# Designing a minibinder against a Clostridioides DUF4116 protein

The target is a DUF4116 domain-containing protein from Clostridioides.

Target sequence: MNKYEADLKMVKEDGYYLRTVKKQNYELCLQAIDNWGPAIQFIRWKTINLSKLQRNNLYKKAVSKDGELLKYVKKQTEEICLLAVRENPWALIHVKRQTERICIEAVKQWGTILQFVKKQTPKICLEAVKQNSFALYYVKKQFEEVCIEAVKQDGDALKYIKKQTKELCLRAIENDVCSLQYVKWAELNLTEFEVDEIYKFALTQTSRALTYIKNKDKYIKMFNIKFSKNNRKVTAINIDGEWLFTIGCQENITKDEFMKRIYNEGGGFDLKAGKNVHRQEYLVFLDQFPDKEAV

Starting binder: MREFESERSRKSFRYAKYIFQDLVRQIQERSPKLSEEEAEEIAEEVIIEAISRMRASGFRRSDFKALQKIIQAVIDAYLEER

Computed backbone of the complex, before any changes:
């Protein structure tokens, strides 16, 4: 067996052997990398006579096995960088010339890689935030569309918005009422009317919004409807002159809906009885609230 | 890790060090008075808790969107308590 045939057999079994080969050629390098991608670092580029196509094929084979090996590629092309980033999105750190296409490929896999993007474009930022709303934290210039996208996915992304607006707050609350806790009231400079609008919007979503409202007595009244041996708790909220009631598992029902339930359902709120045994007590309670006129 | 059943499972294992480094960086940025050692301890606790929640919800480790969302929820809870 001649020297070349022995070397070829050895690199096919152990790519590290390429390190010791004095006369390298394309086939030896290819087989070494095929066995073990890091063998690319032992190629003697100055002395080996490779075509551009052969060189690029060696690079592509290496980074397709492990994108981190892009750090050993001196002549990067966009195609080689894309292969590396597809295999490992953190290979973006080793990209010498970041194009929008390469950056998008990286952040589509892991949005917080946006922190390693040298020149952020709106398109890159949007793709990063679509992948992970927390990527908004790494957006250098938080434009309106990227903020909307973040809170659309997760209302809690509101806490990462540097300059909140009333519109962003409403969108975040629509997604998740708990995001009300992240509203930066002092920075928004809202009128009392605008603050009321936000709180009322949150309350129409769920009465649980009350846990995030400091002056809740302005919006809520609590009642106990007394029966012979027990009480029924009712919460009433006035929204723009209309009373909404929360009772049992019924949330934000109108007076009309309340009335309908005590007459039309078997048992009303007392379903196990099959007959509303407390209707008169409910009627006395409701009488203190104005009726809404039919249209 | 004994074996990889899919290409996604192999990718999640290879990504573990990058995910950990990203967590440590976020924790230090949001709590700059923490030492690197303290941030690493918190990152480890976050990962353990996130994996536990992934299993309870029936997600695989290779479901990166679910993993990222759970990690972020766990970090937020830890930092808000402190």
């Amino acid at each position: 067996m001649n020297k070349y045939e022995a070397d070829l057999k050895m690199v096919k079994e152990d790519g590290y052997y390429l390190r010791t080969v004095k006369k390298q050629n394309y086939e030896l390098c290819l087989q070494a990398i095929d066995n073990w991608g890091p063998a690319i670092q032992f190629i003697r580029w100055k002395t080996i006579n490779l075509s551009k196509l052969q060189r690029n094929n060696l690079y592509k084979k290496a980074v397709s096995k492990d994108g981190e090996l892009l750090k050993y590629v001196k002549k990067q092309t966009e195609e080689i960088c894309l292969l590396a980033v597809r295999e490992n999105p953190w290979a973006l750190i080793h990209v010498k010339r970041q194009t929008e296409r390469i950056c998008i490929e990286a952040v589509k896999q892991w949005g917080t890689i946006l922190q390693f993007v040298k020149k952020q474009t709106p398109k890159i930022c949007l793709e990063a935030v679509k992948q992970n709303s927390f990527a908004l934290y790494y957006v250098k210039k938080q434009f309106e569309e990227v903020c909307i996208e973040a809170v659309k996915q997760d209302g809690d992304a509101l806490k990462y918005i540097k300059k909140q607006t009333k519109e962003l707050c409403l969108r975040a609350i629509e997604n998740d009422v708990c995001s009300l806790q992240y509203v930066k009231w002092a920075e928004l400079n809202l009128t009392e009317f605008e603050v009321d609008e936000i709180y009322k919007f949150a309350l129409t979503q769920t009465s649980r919004a009350l846990t995030y409202i400091k002056n809740k007595d302005k919006y809520i009244k609590m009642f106990n409807i007394k029966f012979s041996k027990n009480n029924r708790k009712v919460t009433a909220i006035n929204i723009d002159g209309e009373w909404l009631f929360t009772i049992g598992c019924q949330e934000n029902i109108t007076k009309d809906e309340f009335m309908k339930r005590i007459y039309n359902e078997g048992g009303g709120f007392d379903l196990k009885a099959g007959k509303n045994v407390h209707r008169q007590e409910y009627l006395v309670f409701l009488d203190q609230f104005p009726d809404k006129e039919a249209v | 890790m004994r074996e990889f059943e899919s290409e996604r499972s192999r990718k999640s294992f290879r990504y573990a060090k990058y995910i950990f480094q990203d967590l440590v960086r976020q924790i230090q940025e949001r709590s700059p008075k923490l030492s690197e050692e303290e941030a690493e301890e918190i990152a480890e606790e976050v990962i353990i808790e996130a994996i536990s929640r992934m299993r309870a919800s029936g997600f695989r480790r290779s479901d990166f969107k679910a993993l990222q969302k759970i990690i972020q929820a766990v970090i937020d809870a830890y930092l808000e308590e402190r």

Every structure and every effect on binding described here is a computed prediction, not a measurement.

## Round 1: L67Y and Q68S

Both mutations lie in the binder's third helix. L67 has no lasting contact with the target, while Q68 rests against target W110 and hydrogen-bonds to target Q131.

Per the model, binding moves sharply upward from the starting design, and both mutations are carried forward.

Y67 now reaches W110, and the smaller S68 keeps both of the glutamine's partners. The binder also settles into a different pose: its Y18 meets target I93, and its R14 loses a salt bridge to target E87 and ends up near the positive target K71. An aromatic ring beside the tryptophan, with a small neighbor leaving room, plausibly improves the fit, though neither mutation can be credited alone.

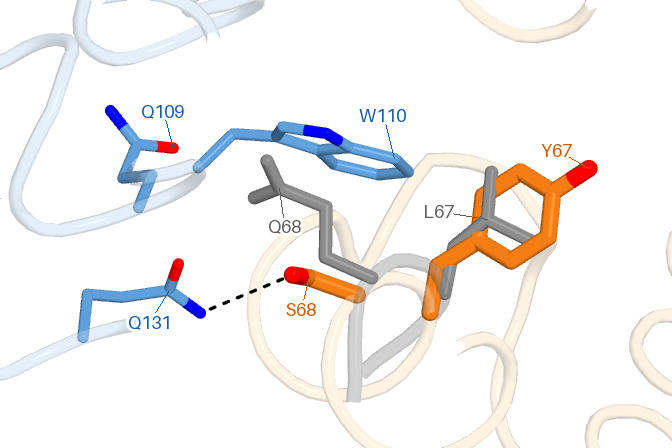
L67Y and Q68S near target Q109, W110 and Q131, with the old binder laid onto the new pose; old side chains are gray, new ones orange and target residues blue. The close-ups each come from a single predicted structure, whose polar contacts are dashed; the text follows the consensus of the predictions, so the two can differ.

## Round 2: K65P

Binder K65, in the third helix, lies against target Q109.

With K65P, the binder is expected to bind about as tightly as the best design so far, so lysine stays.

Proline still touches Q109, which suggests that this contact needs no positive charge. Proline often disrupts helices, but no penalty is apparent here.

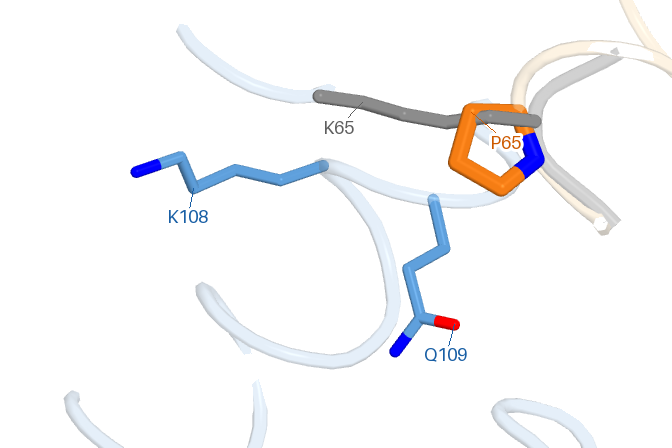
K65P beside target K108 and Q109.

## Round 3: S68T and I71L

In the binder's third helix, S68 touches target W110 and hydrogen-bonds to target Q131. I71, a turn further along, also contacts W110.

This variant is predicted to lower affinity greatly and is set aside.

T68 keeps the hydrogen bond but leaves W110, lying against target Q131 and N132 instead. L71 still meets W110, while binder F64 loses target N88 and W90. Both substitutions are conservative, so the packing around W110 appears sensitive to exact shape, although either could be responsible.

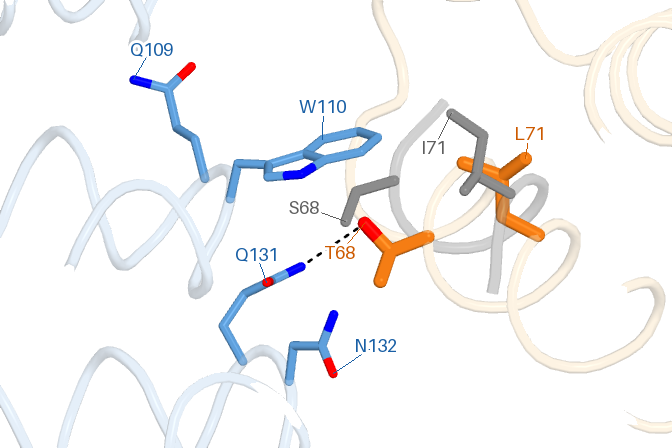
S68T and I71L with target Q109, W110, Q131 and N132.

## Round 4: Q26M and F64L

Binder Q26, in the first helix, touches target F134. F64, in the third, nestles among target N88, P89, W90 and W110.

Modelled binding falls steeply relative to the best design so far, and neither mutation is kept.

M26 retains F134, but L64 reaches only P89 and W110, and the pose shifts. Leucine is hydrophobic, yet it lacks the broad, flat ring that can span this patch. That is a likely cause, though the methionine may contribute.

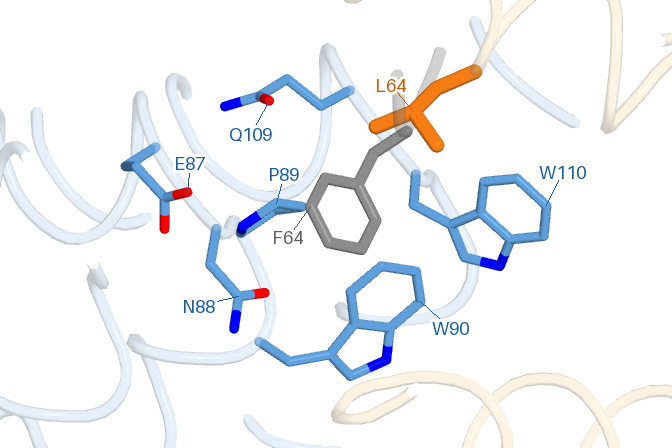
F64L among target E87, N88, P89, W90, Q109 and W110.

## Round 5: E29V

Binder E29, in the first helix, lies against target F134 and Y137. It also hydrogen-bonds to Y137 and makes a backbone hydrogen bond with target K159.

With E29V, the binder is expected to bind more tightly, making this the best design so far.

Valine gives up those hydrogen bonds, keeps F134 and Y137, and adds target Y160. Elsewhere, binder D22 gains a hydrogen bond to target W110. The aromatic cluster probably suits a nonpolar side chain better than a carboxylate, which is costly to pull out of water.

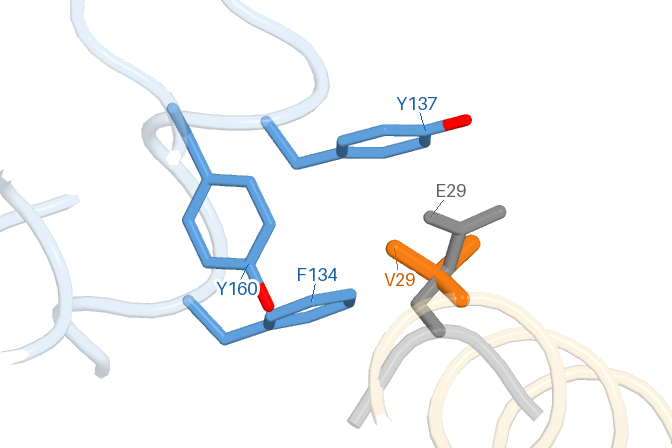
E29V against target F134, Y137 and Y160.

## Round 6: R25G

Binder R25, in the first helix, hydrogen-bonds to target Q115 and leans on target Y138.

The prediction classes R25G as roughly affinity-preserving, and the best design so far is unchanged.

Glycine makes no lasting contact with the target. Since the whole side chain can go at little cost, the arginine's interactions seem to add little: a visible hydrogen bond need not be an important one.

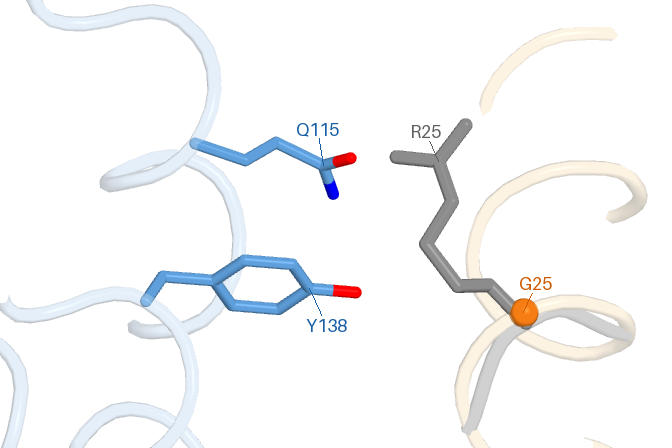
R25G near target Q115 and Y138.

## Round 7: S31A

S31 sits in a binder loop and has no persistent target contact.

Per the model, binding after S31A moves neither up nor down appreciably, and serine is retained.

Alanine is just as detached from the target, so losing the hydroxyl presumably changes nothing at the interface.

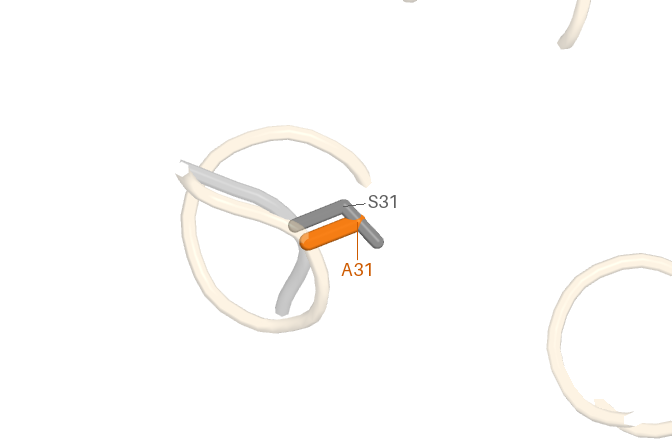
S31A, with no target residue close enough to be drawn.

## Round 8: K69R

Binder K69, in the third helix, only grazes target Q131.

With K69R, the binder is expected to bind about as tightly as before, and the mutation is not adopted.

Arginine preserves the charge and finds no steady partner. The position appears too peripheral for this swap to matter.

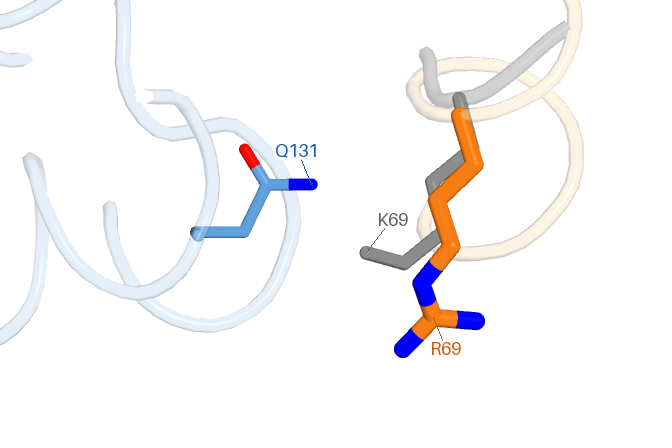
K69R near target Q131.

## Round 9: V29I

Binder V29 sits against the rings of target F134, Y137 and Y160.

V29I is predicted to leave affinity essentially intact, so valine remains.

Isoleucine touches the same residues. The cluster seems to accept either branched hydrophobic side chain, with no clear reward for the extra carbon.

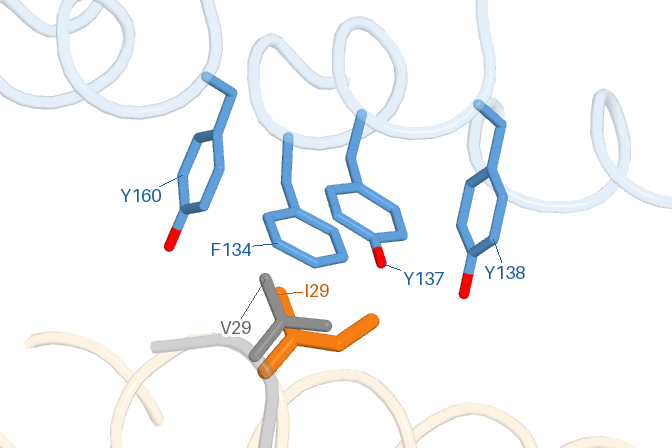
V29I with target F134, Y137, Y138 and Y160.

## Round 10: R10W and Q26Y

Both positions are in the binder's first helix. R10 makes no steady contact with the target, and Q26 touches target F134.

Computed binding drops far below that of the best design so far, and the pair is discarded.

Neither new ring finds a lasting partner, so position 26 loses F134. The pose shifts, separating binder Y18 from target I93 and binder D22 from target W90 and W110. Tyrosine may be too bulky at 26, but an effect of W10 cannot be excluded.

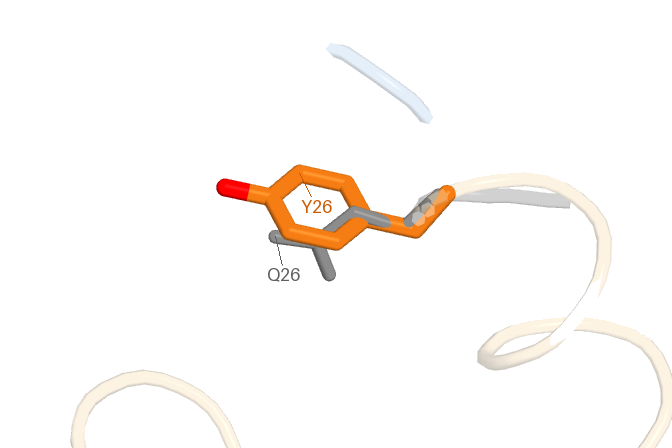
Q26Y, with the old binder laid onto the new pose and no target residue close enough to be drawn.

## Round 11: R25Q and R30A

In the binder's first helix, R25 engages target Q115 and Y138, and R30 lies against target F134.

With these mutations, the binder is expected to bind less tightly, so both arginines stay.

Q25 merely brushes target Y137 and Y138. A30 loses F134, though it makes a backbone hydrogen bond with target K159. Because glycine was tolerated at 25, suspicion falls on R30A, which removes a long side chain from the F134 ring. This remains an inference, as R30A is not tested alone.

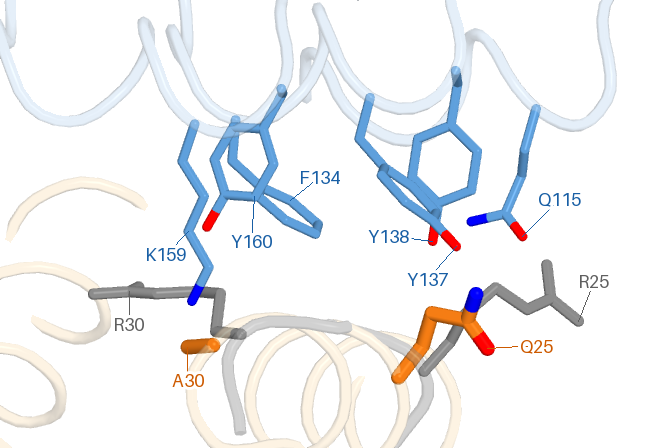
R25Q and R30A with target Q115, F134, Y137, Y138, K159 and Y160.

## Round 12: D22Q

Binder D22, in the first helix, touches target W90 and hydrogen-bonds to target W110, T112 and Q115.

D22Q comes out as approximately affinity-neutral in the prediction and is not carried forward.

Glutamine loses both tryptophans but still bonds to T112 and Q115, and adds a bond to the T112 backbone. Hydrogen-bonding ability may matter more here than negative charge.

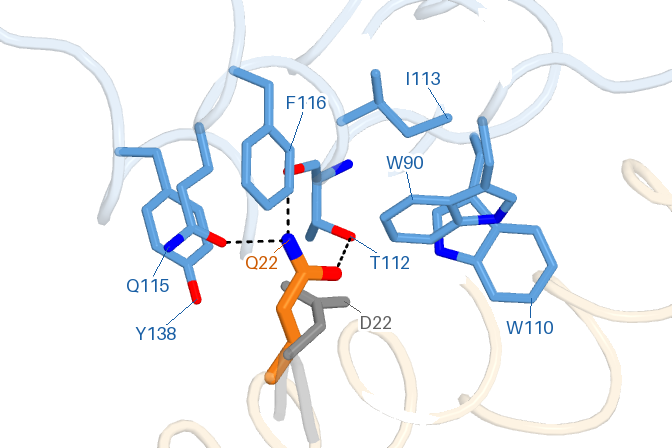
D22Q among target W90, W110, T112, I113, Q115, F116 and Y138.

## Round 13: V29E and F64L

Binder V29 contacts target F134, Y137 and Y160, while binder F64 spans target N88, P89, W90 and W110.

Per the model, binding moves strongly downward, and the best design so far stands.

E29 hydrogen-bonds to Y137 and the Y160 backbone but no longer packs against Y160. L64 again loses N88 and W90, the pose shifts, and binder Y67 comes away from W110. Undoing round 5 probably explains part of the loss, and the resemblance to round 4 suggests that F64L adds to it.

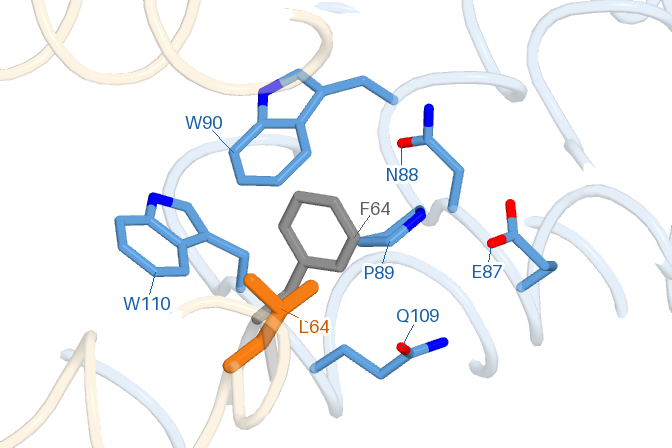
F64L beside target E87, N88, P89, W90, Q109 and W110.

## Round 14: R30L and F64D

Binder R30 rests on target F134, and binder F64 covers the target patch of N88, P89, W90 and W110.

With both replaced, the binder is expected to bind much less tightly, and neither mutation is kept.

L30 leaves F134 and only skims target K159 and Y160. D64 retains just P89. A short, charged side chain is likely a poor substitute for a ring beside tryptophans, though the loss at position 30 may also count.

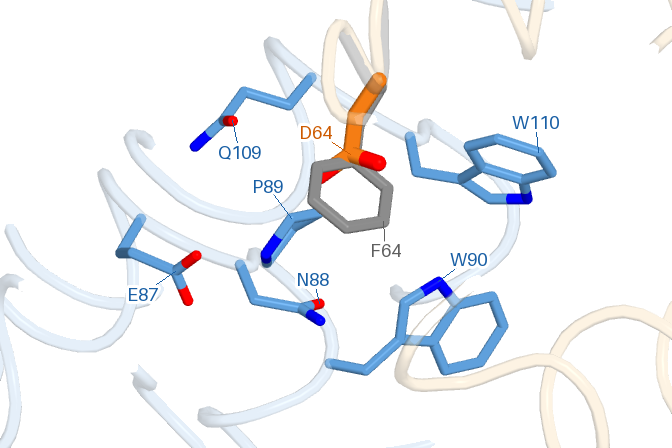
F64D with target E87, N88, P89, W90, Q109 and W110.

## Round 15: R14D and Y15T

In the binder's first helix, R14 sits near target K71, which shares its positive charge. Binder Y15 lies against target N88 and W90.

This variant is predicted to enhance affinity, and both mutations are kept.

Binder D14 forms a salt bridge with K71, although it also lies against the negative target E68. T15 keeps W90 and hydrogen-bonds to target E68 and N88. Turning repulsion into attraction and adding a compact hydroxyl both plausibly suit this polar patch, but their contributions cannot be separated.

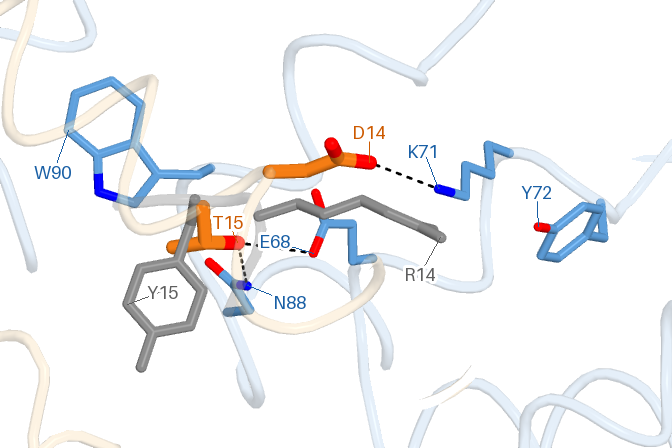
R14D and Y15T with target E68, K71, Y72, N88 and W90.

## The final design

The best design overall comes from round 15 and carries R14D, Y15T, E29V, L67Y and Q68S. Its interface is modelled with confidence, and it is predicted to bind far better than the starting design.

Final binder: MREFESERSRKSFDTAKYIFQDLVRQIQVRSPKLSEEEAEEIAEEVIIEAISRMRASGFRRSDFKAYSKIIQAVIDAYLEER

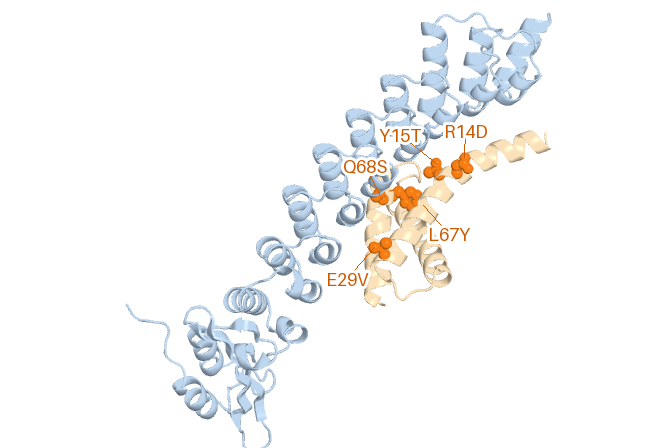
The final complex, with the target pale blue, the binder pale orange and side chains that differ from the start shown as orange spheres.

## What this target wants from a binder

The predictions favor close packing around target W90 and W110. Binder F64 and I19 touch both, Y18 covers W90, and Y67, S68 and I71 gather around W110. An aromatic ring at 64 and 67, a small polar residue at 68 and isoleucine at 71 form the favored combination. Every variant replacing F64 fares much worse in the model, although each also carries another mutation.

At target F134, Y137 and Y160, the predictions favor valine or isoleucine at binder position 29 over glutamate, with Q26 and R30 kept against F134. Near target E68, K71 and N88, they favor aspartate at binder 14 together with threonine at 15. Binder position 22 accepts aspartate or glutamine, both of which bond to target T112 and Q115.

The single mutations tried at binder positions 25, 31, 65 and 69 make little predicted difference. The changes to avoid are those that shrink the side chain at 64, disturb the fit at 68 and 71, return a negative charge to 29, or pull 26 and 30 away from target F134.